User: The target is a twin-arginine translocation signal domain-containing protein from Mesorhizobium: MPAITRRTLLALTGATVAVGPLSTDAMASPKLNALIAAHQAAYADFHRVHRMGSSRDQRWRADKIEQEALLAVCSCPVISRDDRRTKAKYLLTVEARGELDLEEHVQAILHSMLSG

The starting minibinder is: QALEGFSAEQLEEYARKHRDQFLPWLERWIAEARERGDEEEADIFEEIYERLAGGRLAIAAAILQLFPEVIEQ

Predicted starting complex, target first:
């Protein structure tokens, strides 16, 4: 079980406003929008599981699922301006909550530019 | 220049080294985006600017690399 991160602590405070309509863009590619939507769902589930006092194992699994979904967003190659803006806006929202601080997520963002 | 393989710490040092260049560019890009009515892009650049100015450097620098204007400067 990993130690509680700043990301986990901040999620327990109920900061759900930034998950709303700014997270997807009709002009962005379907793949990027799907990955963002999947992370939004994983984030909502993570927040619900922690708020409801679920078991440590359930909380840890929800945390892992959320981290993997975020990693997929970070890794998604972006070429078009609309995709770059959508990815940037979403990641800035996640970072504003203190939730974009894992080394592997940072590396994935940087690597995604080389693919694209 | 490719930043592949940079750790978060190396990226922070890179951003700190180039912050004096990035901030004026971002100020110009923000103003230009707002002049053409592109408030979404202006807000994105403003958020990057605030992080770089406030010392939250690594993620802001990584996100900034999504925009080719950085390379073209």
């Amino acid at each position: 079980m990993p130690a509680i991160t700043r990301r986990t602590l901040l999620a327990l405070t109920g900061a759900t406003v930034a998950v709303g309509p700014l997270s997807t863009d009709a002009m962005a590619s379907p793949k990027l929008n799907a990955l963002i939507a999947a992370h939004q769902a994983a984030y909502a589930d993570f927040h619900r599981v922690h708020r409801m006092g679920s078991s440590r194992d359930q909380r840890w699994r929800a945390d892992k699922i959320e981290q993997e979904a975020l990693l997929a967003v970070c890794s998604c190659p972006v070429i078009s301006r609309d995709d770059r803006r959508t990815k940037a806006k979403y990641l800035l929202t996640v970072e504003a909550r203190g939730e974009l601080d894992l080394e592997e997520h940072v590396q994935a963002i940087l690597h995604s530019m080389l693919s694209g | 220049q490719a930043l592949e393989g940079f750790s978060a710490e190396q990226l922070e040092e890179y951003a700190r080294k180039h912050r004096d260049q990035f901030l004026p560019w971002l100020e110009r890009w923000i103003a230009e985006a707002r002049e053409r009515g592109d408030e979404e892009e202006a807000d994105i650049f403003e958020e990057i600017y605030e992080r770089l100015a406030g010392g939250r450097l690594a993620i802001a620098a990584a996100i900034l690399q999504l925009f080719p204007e950085v390379i073209e400067q």

What is the site like?

Reply: It is mostly helical. The target offers a basic patch at Arg81, Arg84, Arg85 and Lys89, nonpolar surfaces around Ala88, Leu92, Ile109, Leu110 and Met113, and the acidic Glu95, Asp101 and Glu103. Every structure and outcome here is a computed prediction, untested by experiment. Each design edits the baseline, the best binder so far. The binder has 73 residues, so higher numbers always belong to the target.

User: Take alanine 8 to arginine, phenylalanine 67 to tyrosine and isoleucine 71 to phenylalanine. This design and the starting binder bind about equally: true or false?

Reply: False; it is predicted to bind worse and is dropped. Arg8 keeps the backbone hydrogen bond to Glu103, and position 71 has no lasting contact either way. Phe67, in a loop, lies against Arg85 and Ala88, whereas Tyr67 rests on Arg84. Its hydroxyl may suit the original spot poorly, though that edit is not isolated.

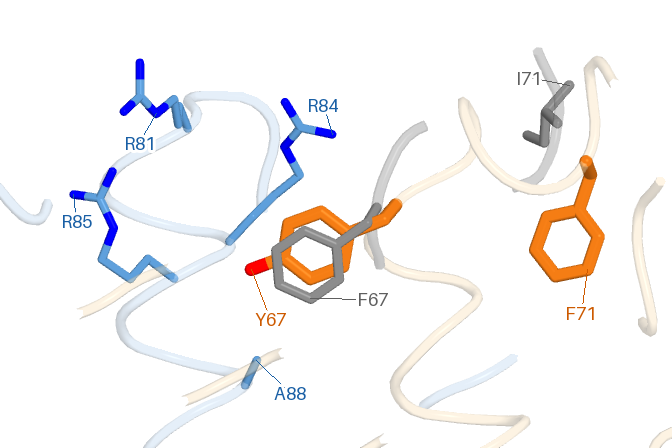
Binder phenylalanine 67 to tyrosine and isoleucine 71 to phenylalanine with target Arg81, Arg84, Arg85 and Ala88, showing old side chains gray, new ones orange and target residues blue. Dashes in these pictures mark polar contacts in a single prediction; a bond that most other predictions lack is treated as absent in the text.

User: Gain, loss or no change from tryptophan 25 to arginine?

Reply: A predicted gain, and this becomes the baseline. Neither side chain, in the first helix, holds a target contact. Elsewhere, binder Ala62 meets Ile109 and Gln65 moves from Met113 to Leu110, so the benefit may come indirectly from how the third helix settles.

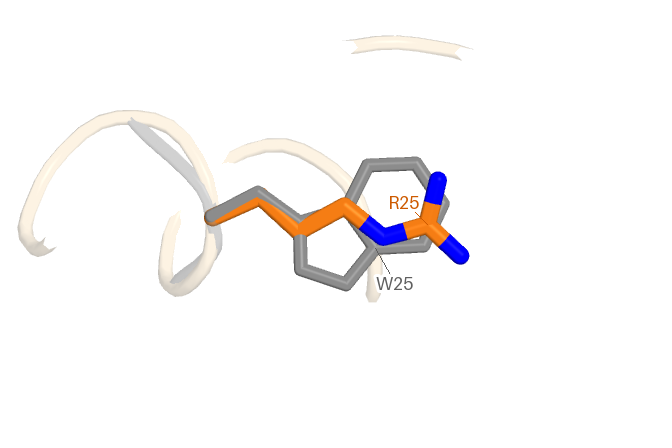
Binder tryptophan 25 to arginine, overlaid, with no target residue close enough to draw.

User: Up, down or flat: binding after arginine 51 to valine?

Reply: Flat in the prediction, so the baseline stays. Arg51, in the second helix, forms a salt bridge with Glu95, hydrogen-bonds to Leu92's backbone and lies against both. Valine only touches Glu95, which suggests those polar bonds are dispensable.

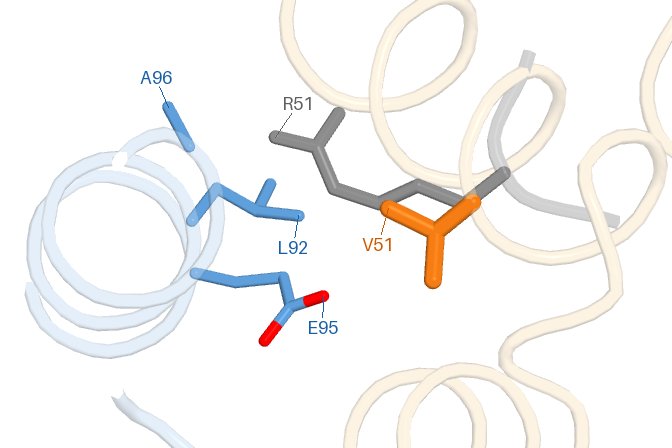
Binder arginine 51 to valine with target Leu92, Glu95 and Ala96.

User: Would glutamate 4 to glycine, glycine 5 to aspartate and leucine 66 to histidine mature affinity?

Reply: No, predicted affinity erodes sharply, the binder shifts position, and the design is dropped. Leu66, in the third helix, nestles against Lys87, Ala88 and Met113 while its backbone bonds to Arg84; His66 keeps none of this. The binder's N-terminal loop also loses its hold on His111 and Leu114. A polar ring in leucine's place is a plausible cause, but the loop edits may contribute.

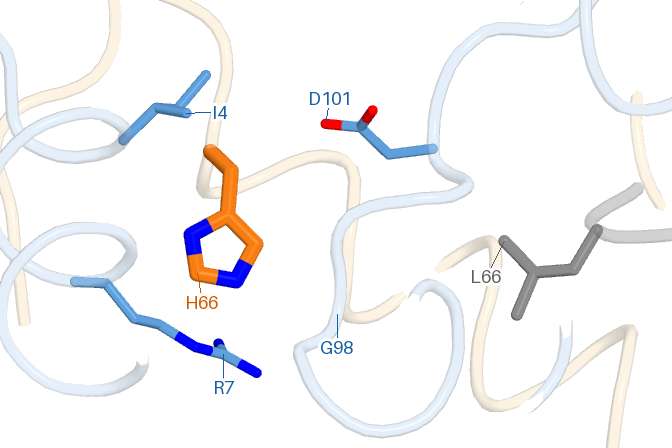
Binder leucine 66 to histidine, overlaid, with target Ile4, Arg7, Gly98 and Asp101.

User: Do isoleucine 44 to leucine, arginine 51 to lysine and leucine 66 to phenylalanine compromise binding?

Reply: Yes, the prediction is worse, and the baseline stands. Leu44 adds Ala88 to its neighbors Arg85 and Lys89, and Phe66 reaches Val78 and Ile109 as well as leucine's partners. Lys51 keeps the Glu95 salt bridge but loses the bond to Leu92, as valine did harmlessly. That points toward a poorer fit at 44 or 66, despite the added contacts.

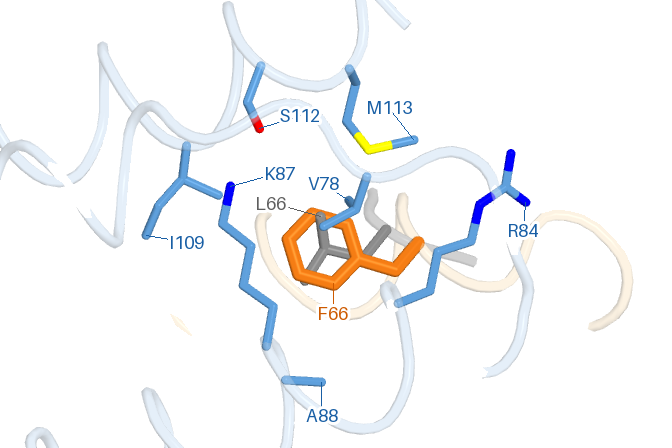
Binder leucine 66 to phenylalanine with target Val78, Arg84, Lys87, Ala88, Ile109 and Met113.

User: Can you tell me whether alanine 8 to lysine and glutamine 65 to asparagine damage the interface?

Reply: No, they are predicted to benefit binding, and both enter the baseline. Lys8, in the first helix, retains the backbone bond to Glu103 and adds a hydrogen bond to Asp101's backbone. Asn65 touches Leu110 as glutamine did. A long, positive side chain plausibly suits that acidic corner, although the credit cannot be divided.

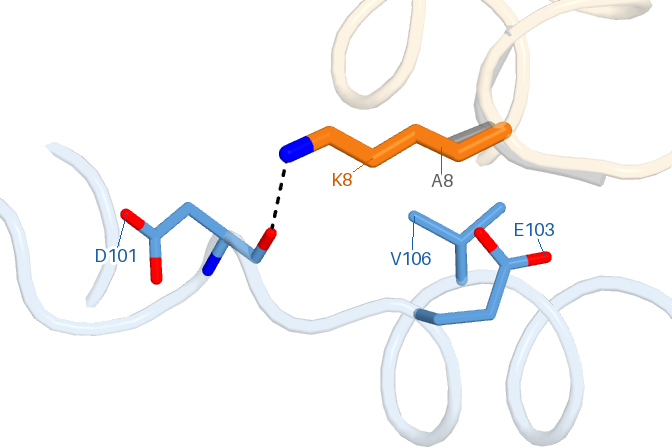
Binder alanine 8 to lysine with target Asp101, Glu103 and Val106.

User: With alanine 15 to glycine and arginine 25 to leucine, binding stays about equal. True or false?

Reply: False; predicted binding is worse, so neither is kept. Both first-helix positions lack target contacts before and after, yet binder Ala62 and Leu66 lose Ile109. Glycine may loosen the helix, or position 25 may prefer a polar residue to either leucine or tryptophan.

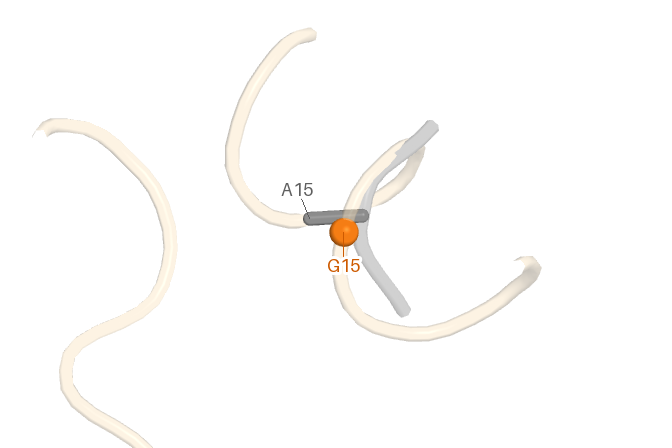
Binder alanine 15 to glycine, with no target residue close enough to draw.

User: Gain, loss or no change from glutamate 4 to alanine?

Reply: No change is predicted, and Glu4 stays. This loop residue trades contact with His111 for Leu114, suggesting that its charge matters little.

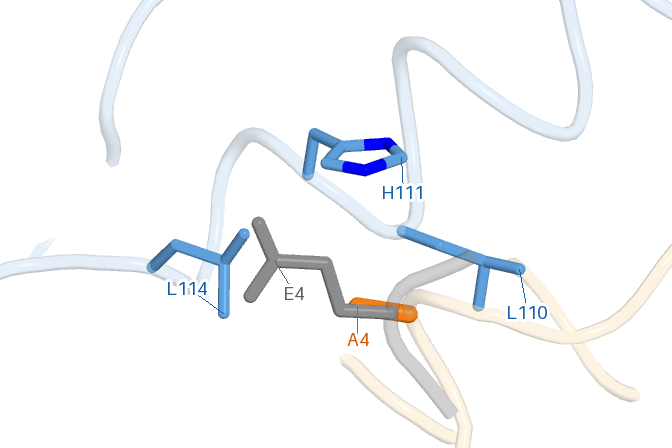
Binder glutamate 4 to alanine with target Leu110, His111 and Leu114.

User: Up, down or flat after glutamate 4 to alanine, serine 7 to threonine and leucine 57 to phenylalanine?

Reply: Predicted flat, leaving the baseline alone. Ala4 only grazes the area around His111, and Thr7, like serine, just brushes Glu103 and Gln107. Position 57, in the third helix, has no lasting contact, so the ring seems to offer the target nothing.

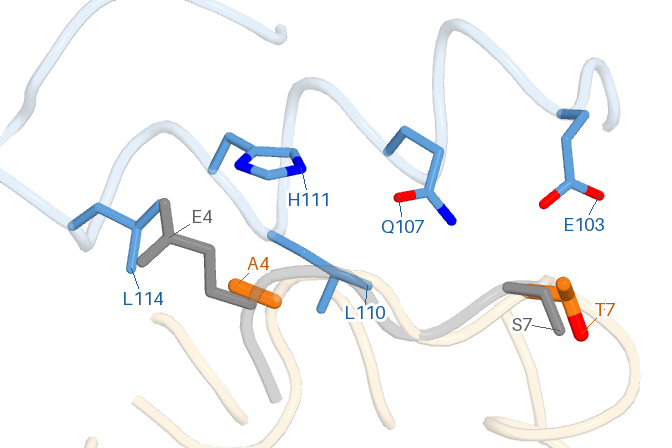
Binder glutamate 4 to alanine and serine 7 to threonine with target Glu103, Gln107, Leu110, His111 and Leu114.

User: Would just glutamate 4 to alanine and serine 7 to threonine mature affinity?

Reply: No, predicted affinity stays flat, and the pair is not adopted. Ala4 again swaps His111 for Leu114, and threonine's extra methyl group finds no firmer contact at the interface's edge.

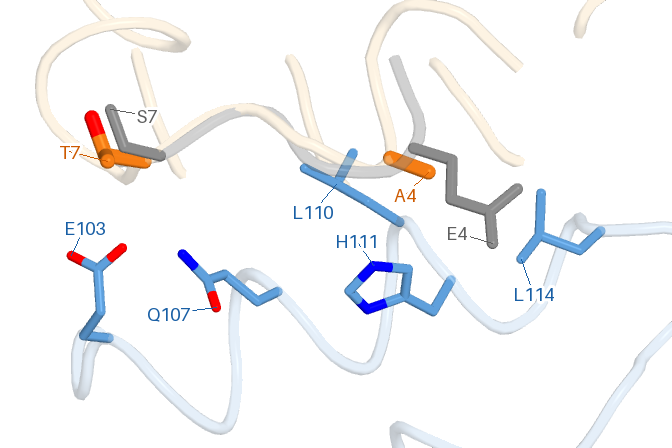
Binder glutamate 4 to alanine and serine 7 to threonine beside target Glu103, Gln107, His111 and Leu114.

User: Does glutamate 47 to alanine compromise binding?

Reply: No, it is predicted to match the baseline, which stays. Both residues touch Leu92 from the second helix, so that contact probably needs only the carbon nearest the backbone.

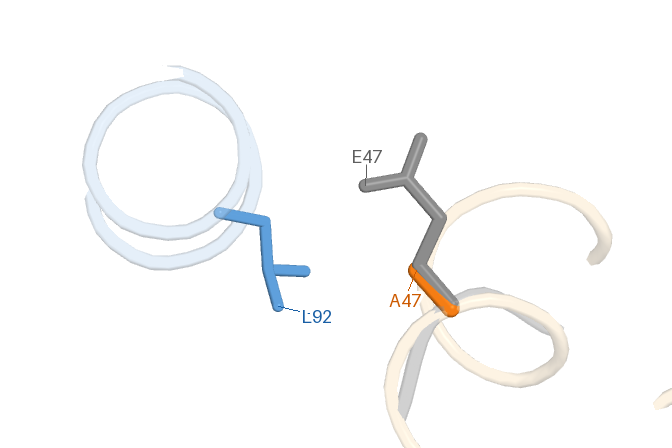
Binder glutamate 47 to alanine with target Leu92.

User: Does arginine 19 to glutamate damage the interface?

Reply: No, binding is expected to hold, and the baseline is unchanged. Neither residue engages the target from this first-helix position, which may be why reversing the charge is tolerated.

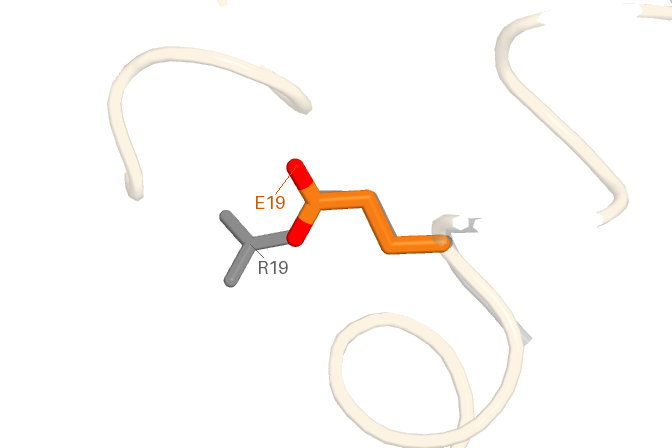
Binder arginine 19 to glutamate, overlaid, with no target residue close enough to draw.

User: Alanine 2 to aspartate, glutamate 4 to alanine and glutamate 12 to aspartate leave binding about equal. True or false?

Reply: True, about equal in the prediction, so none is kept. Ala4 takes over glutamate's contact with His111, while positions 2 and 12 have no stable target partners to lose and gain none.

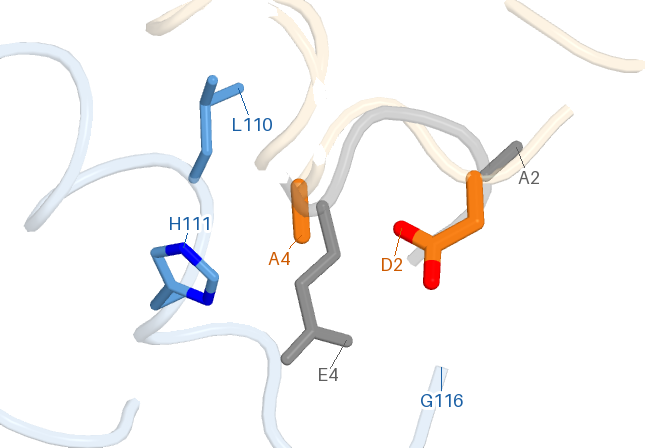
Binder alanine 2 to aspartate and glutamate 4 to alanine with target Leu110, His111 and Gly116.

User: Gain, loss or no change from glutamate 41 to isoleucine, glutamate 47 to threonine and proline 68 to phenylalanine?

Reply: A large predicted loss, and the design is dropped. No reliable binding arrangement emerges, so the new contacts are unknown. In the baseline, Glu41 on the second helix pairs with Arg81 and Arg85, Glu47 touches Leu92, and Pro68 on the fourth rests against Met113. Isoleucine cannot form salt bridges and phenylalanine is much bulkier than proline; since position 47 tolerates alanine, these are the likelier causes.

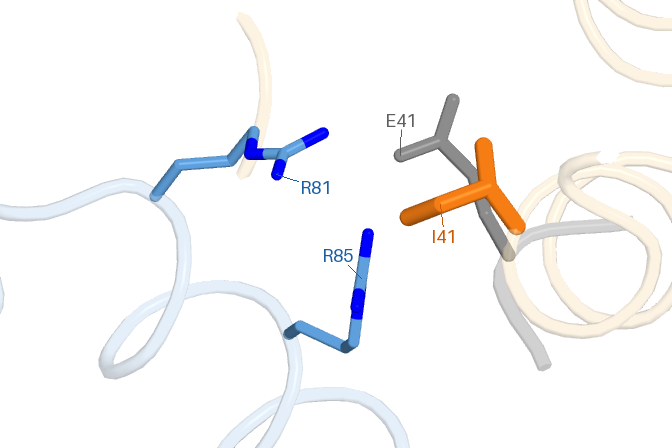
Binder glutamate 41 to isoleucine with target Arg81 and Arg85.

User: Up, down or flat after glutamate 4 to leucine, lysine 8 to arginine and isoleucine 44 to tryptophan?

Reply: Far down in the prediction, so the baseline stands. The binder's placement is too uncertain to read. The edits replace residues touching His111, bonding to Asp101 and Glu103, and lying against Arg85 and Lys89, respectively. Tryptophan may crowd the second helix off the target, though Arg8 has now appeared in two weaker designs as well.

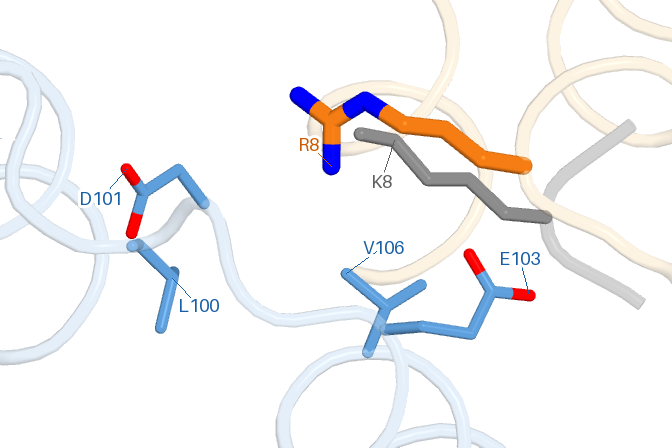
Binder lysine 8 to arginine with target Leu100, Asp101, Glu103 and Val106.

User: Would proline 68 to tryptophan mature affinity?

Reply: No, it erodes predicted affinity severely and is discarded. Trp68 loses proline's contact with Met113, the binder moves, and its Leu66 loses the backbone bond to Arg84. Together with the phenylalanine design, this suggests the position needs proline's compactness or its constraint on the backbone.

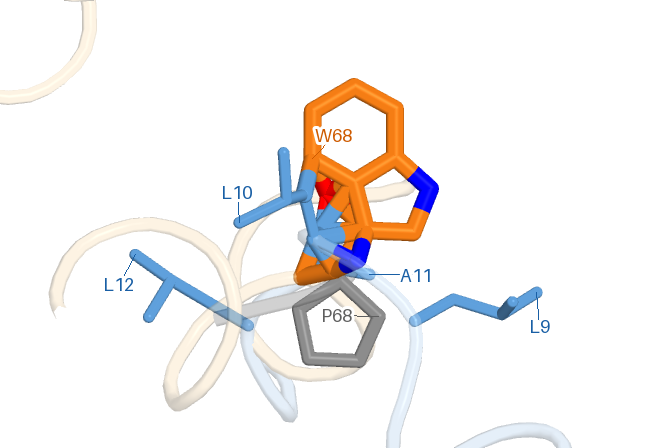
Binder proline 68 to tryptophan, overlaid, with target Leu9, Leu10, Ala11 and Leu12.

User: Do aspartate 38 to serine, glutamate 41 to arginine and leucine 66 to methionine compromise binding?

Reply: Yes, heavily in the prediction, and the baseline stays. Ser38, in a loop, loses the salt bridge to Arg85, and Arg41 loses those to Arg81 and Arg85. Met66 keeps Lys87, Ala88 and Ile109 but gives up Met113 and the Arg84 bond. Removing acids and adding a positive charge opposite arginines is probably costly, though methionine may share the blame.

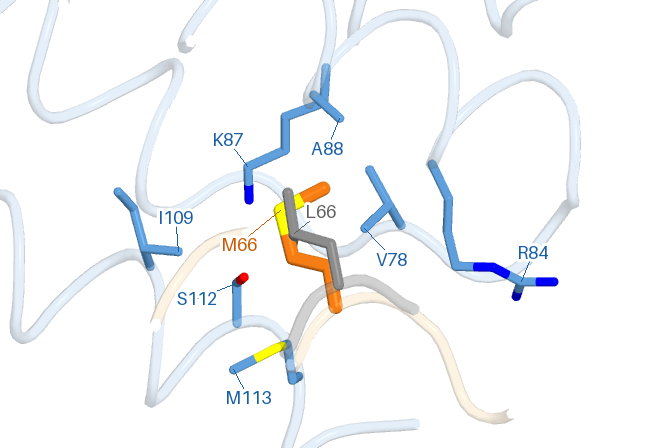
Binder leucine 66 to methionine with target Arg84, Lys87, Ala88, Ile109 and Met113.

User: Do serine 7 to threonine, aspartate 20 to proline and alanine 61 to leucine damage the interface?

Reply: No, binding is predicted to benefit, and all three join the baseline. The contacts do not explain why: Thr7 still only skims Glu103 and Gln107, and positions 20 and 61, in the first and third helices, hold no target contact before or after. Thr7 appeared in neutral designs earlier, so Pro20 or Leu61 may be helping the binder's own fold.

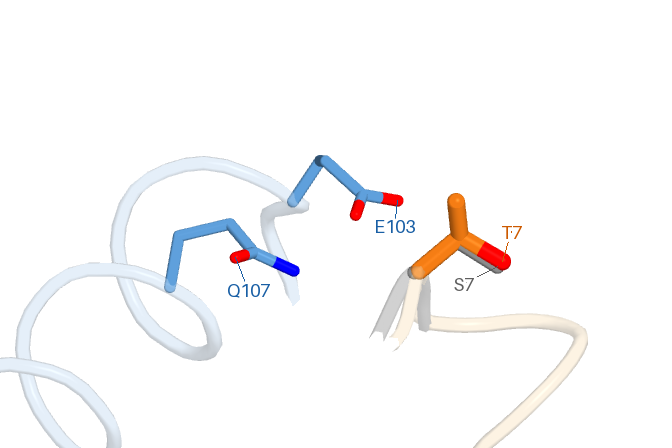
Binder serine 7 to threonine with target Glu103 and Gln107.

User: Phenylalanine 6 to methionine leaves binding about equal. True or false?

Reply: True, the predictions are about equal, and Phe6 stays. This loop residue bonds to Gln107 through the backbone, which survives the side-chain swap. Binder Leu3 gains Leu110 and Ala62 gains Val106, without evident benefit.

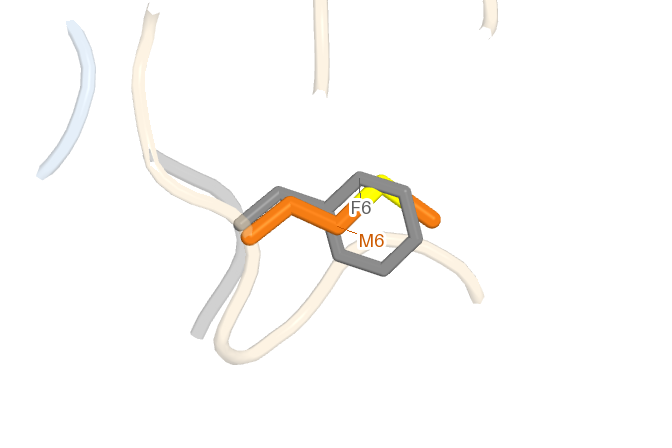
Binder phenylalanine 6 to methionine, with no target residue close enough to draw.

User: Which design is best overall?

Reply: The one carrying Thr7, Lys8, Pro20, Arg25, Leu61 and Asn65. It is predicted to bind far better than the start, with a confidently modelled interface: QALEGFTKEQLEEYARKHRPQFLPRLERWIAEARERGDEEEADIFEEIYERLAGGRLAIALAILNLFPEVIEQ

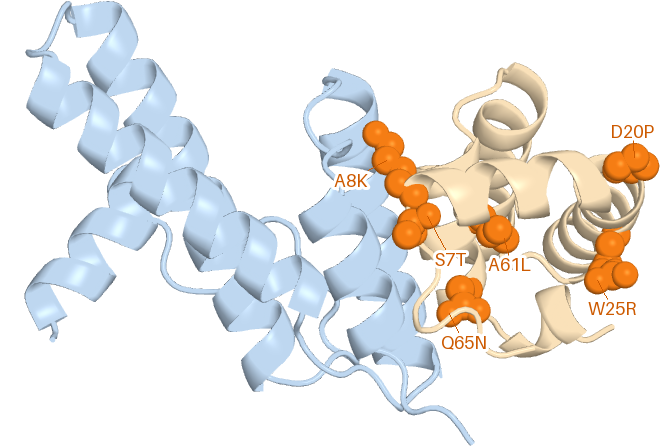
The final complex, with the target pale blue, the binder pale orange and side chains that differ from the start as orange spheres.

User: What does this target want from a binder?

Reply: The predictions favor acids facing the target's arginines: binder Asp38, Glu40, Glu41 and Glu69 pair with the patch formed by Arg81, Arg84 and Arg85. Beside them, they favor closely fitted nonpolar side chains, with Ile44 against Arg85 and Lys89, Ile48 and Ile63 on Leu92, Leu66 among Ala88, Ile109 and Met113, Phe67 against Arg85 and Ala88, and compact Pro68 on Met113. At the acidic end, the best design has Lys8 reaching Asp101's backbone and Arg56 pairing with Glu95.

Binder positions 4, 6, 19, 47 and 51 tolerate substitution, while residues away from the target, such as Arg25, can still matter. The predictions argue against a large aromatic at 68, most clearly tryptophan. With less certainty, because those edits come in combinations, they also argue against removing the acids at 38 and 41, putting arginine at 8, or replacing Ile44, Leu66 or Phe67.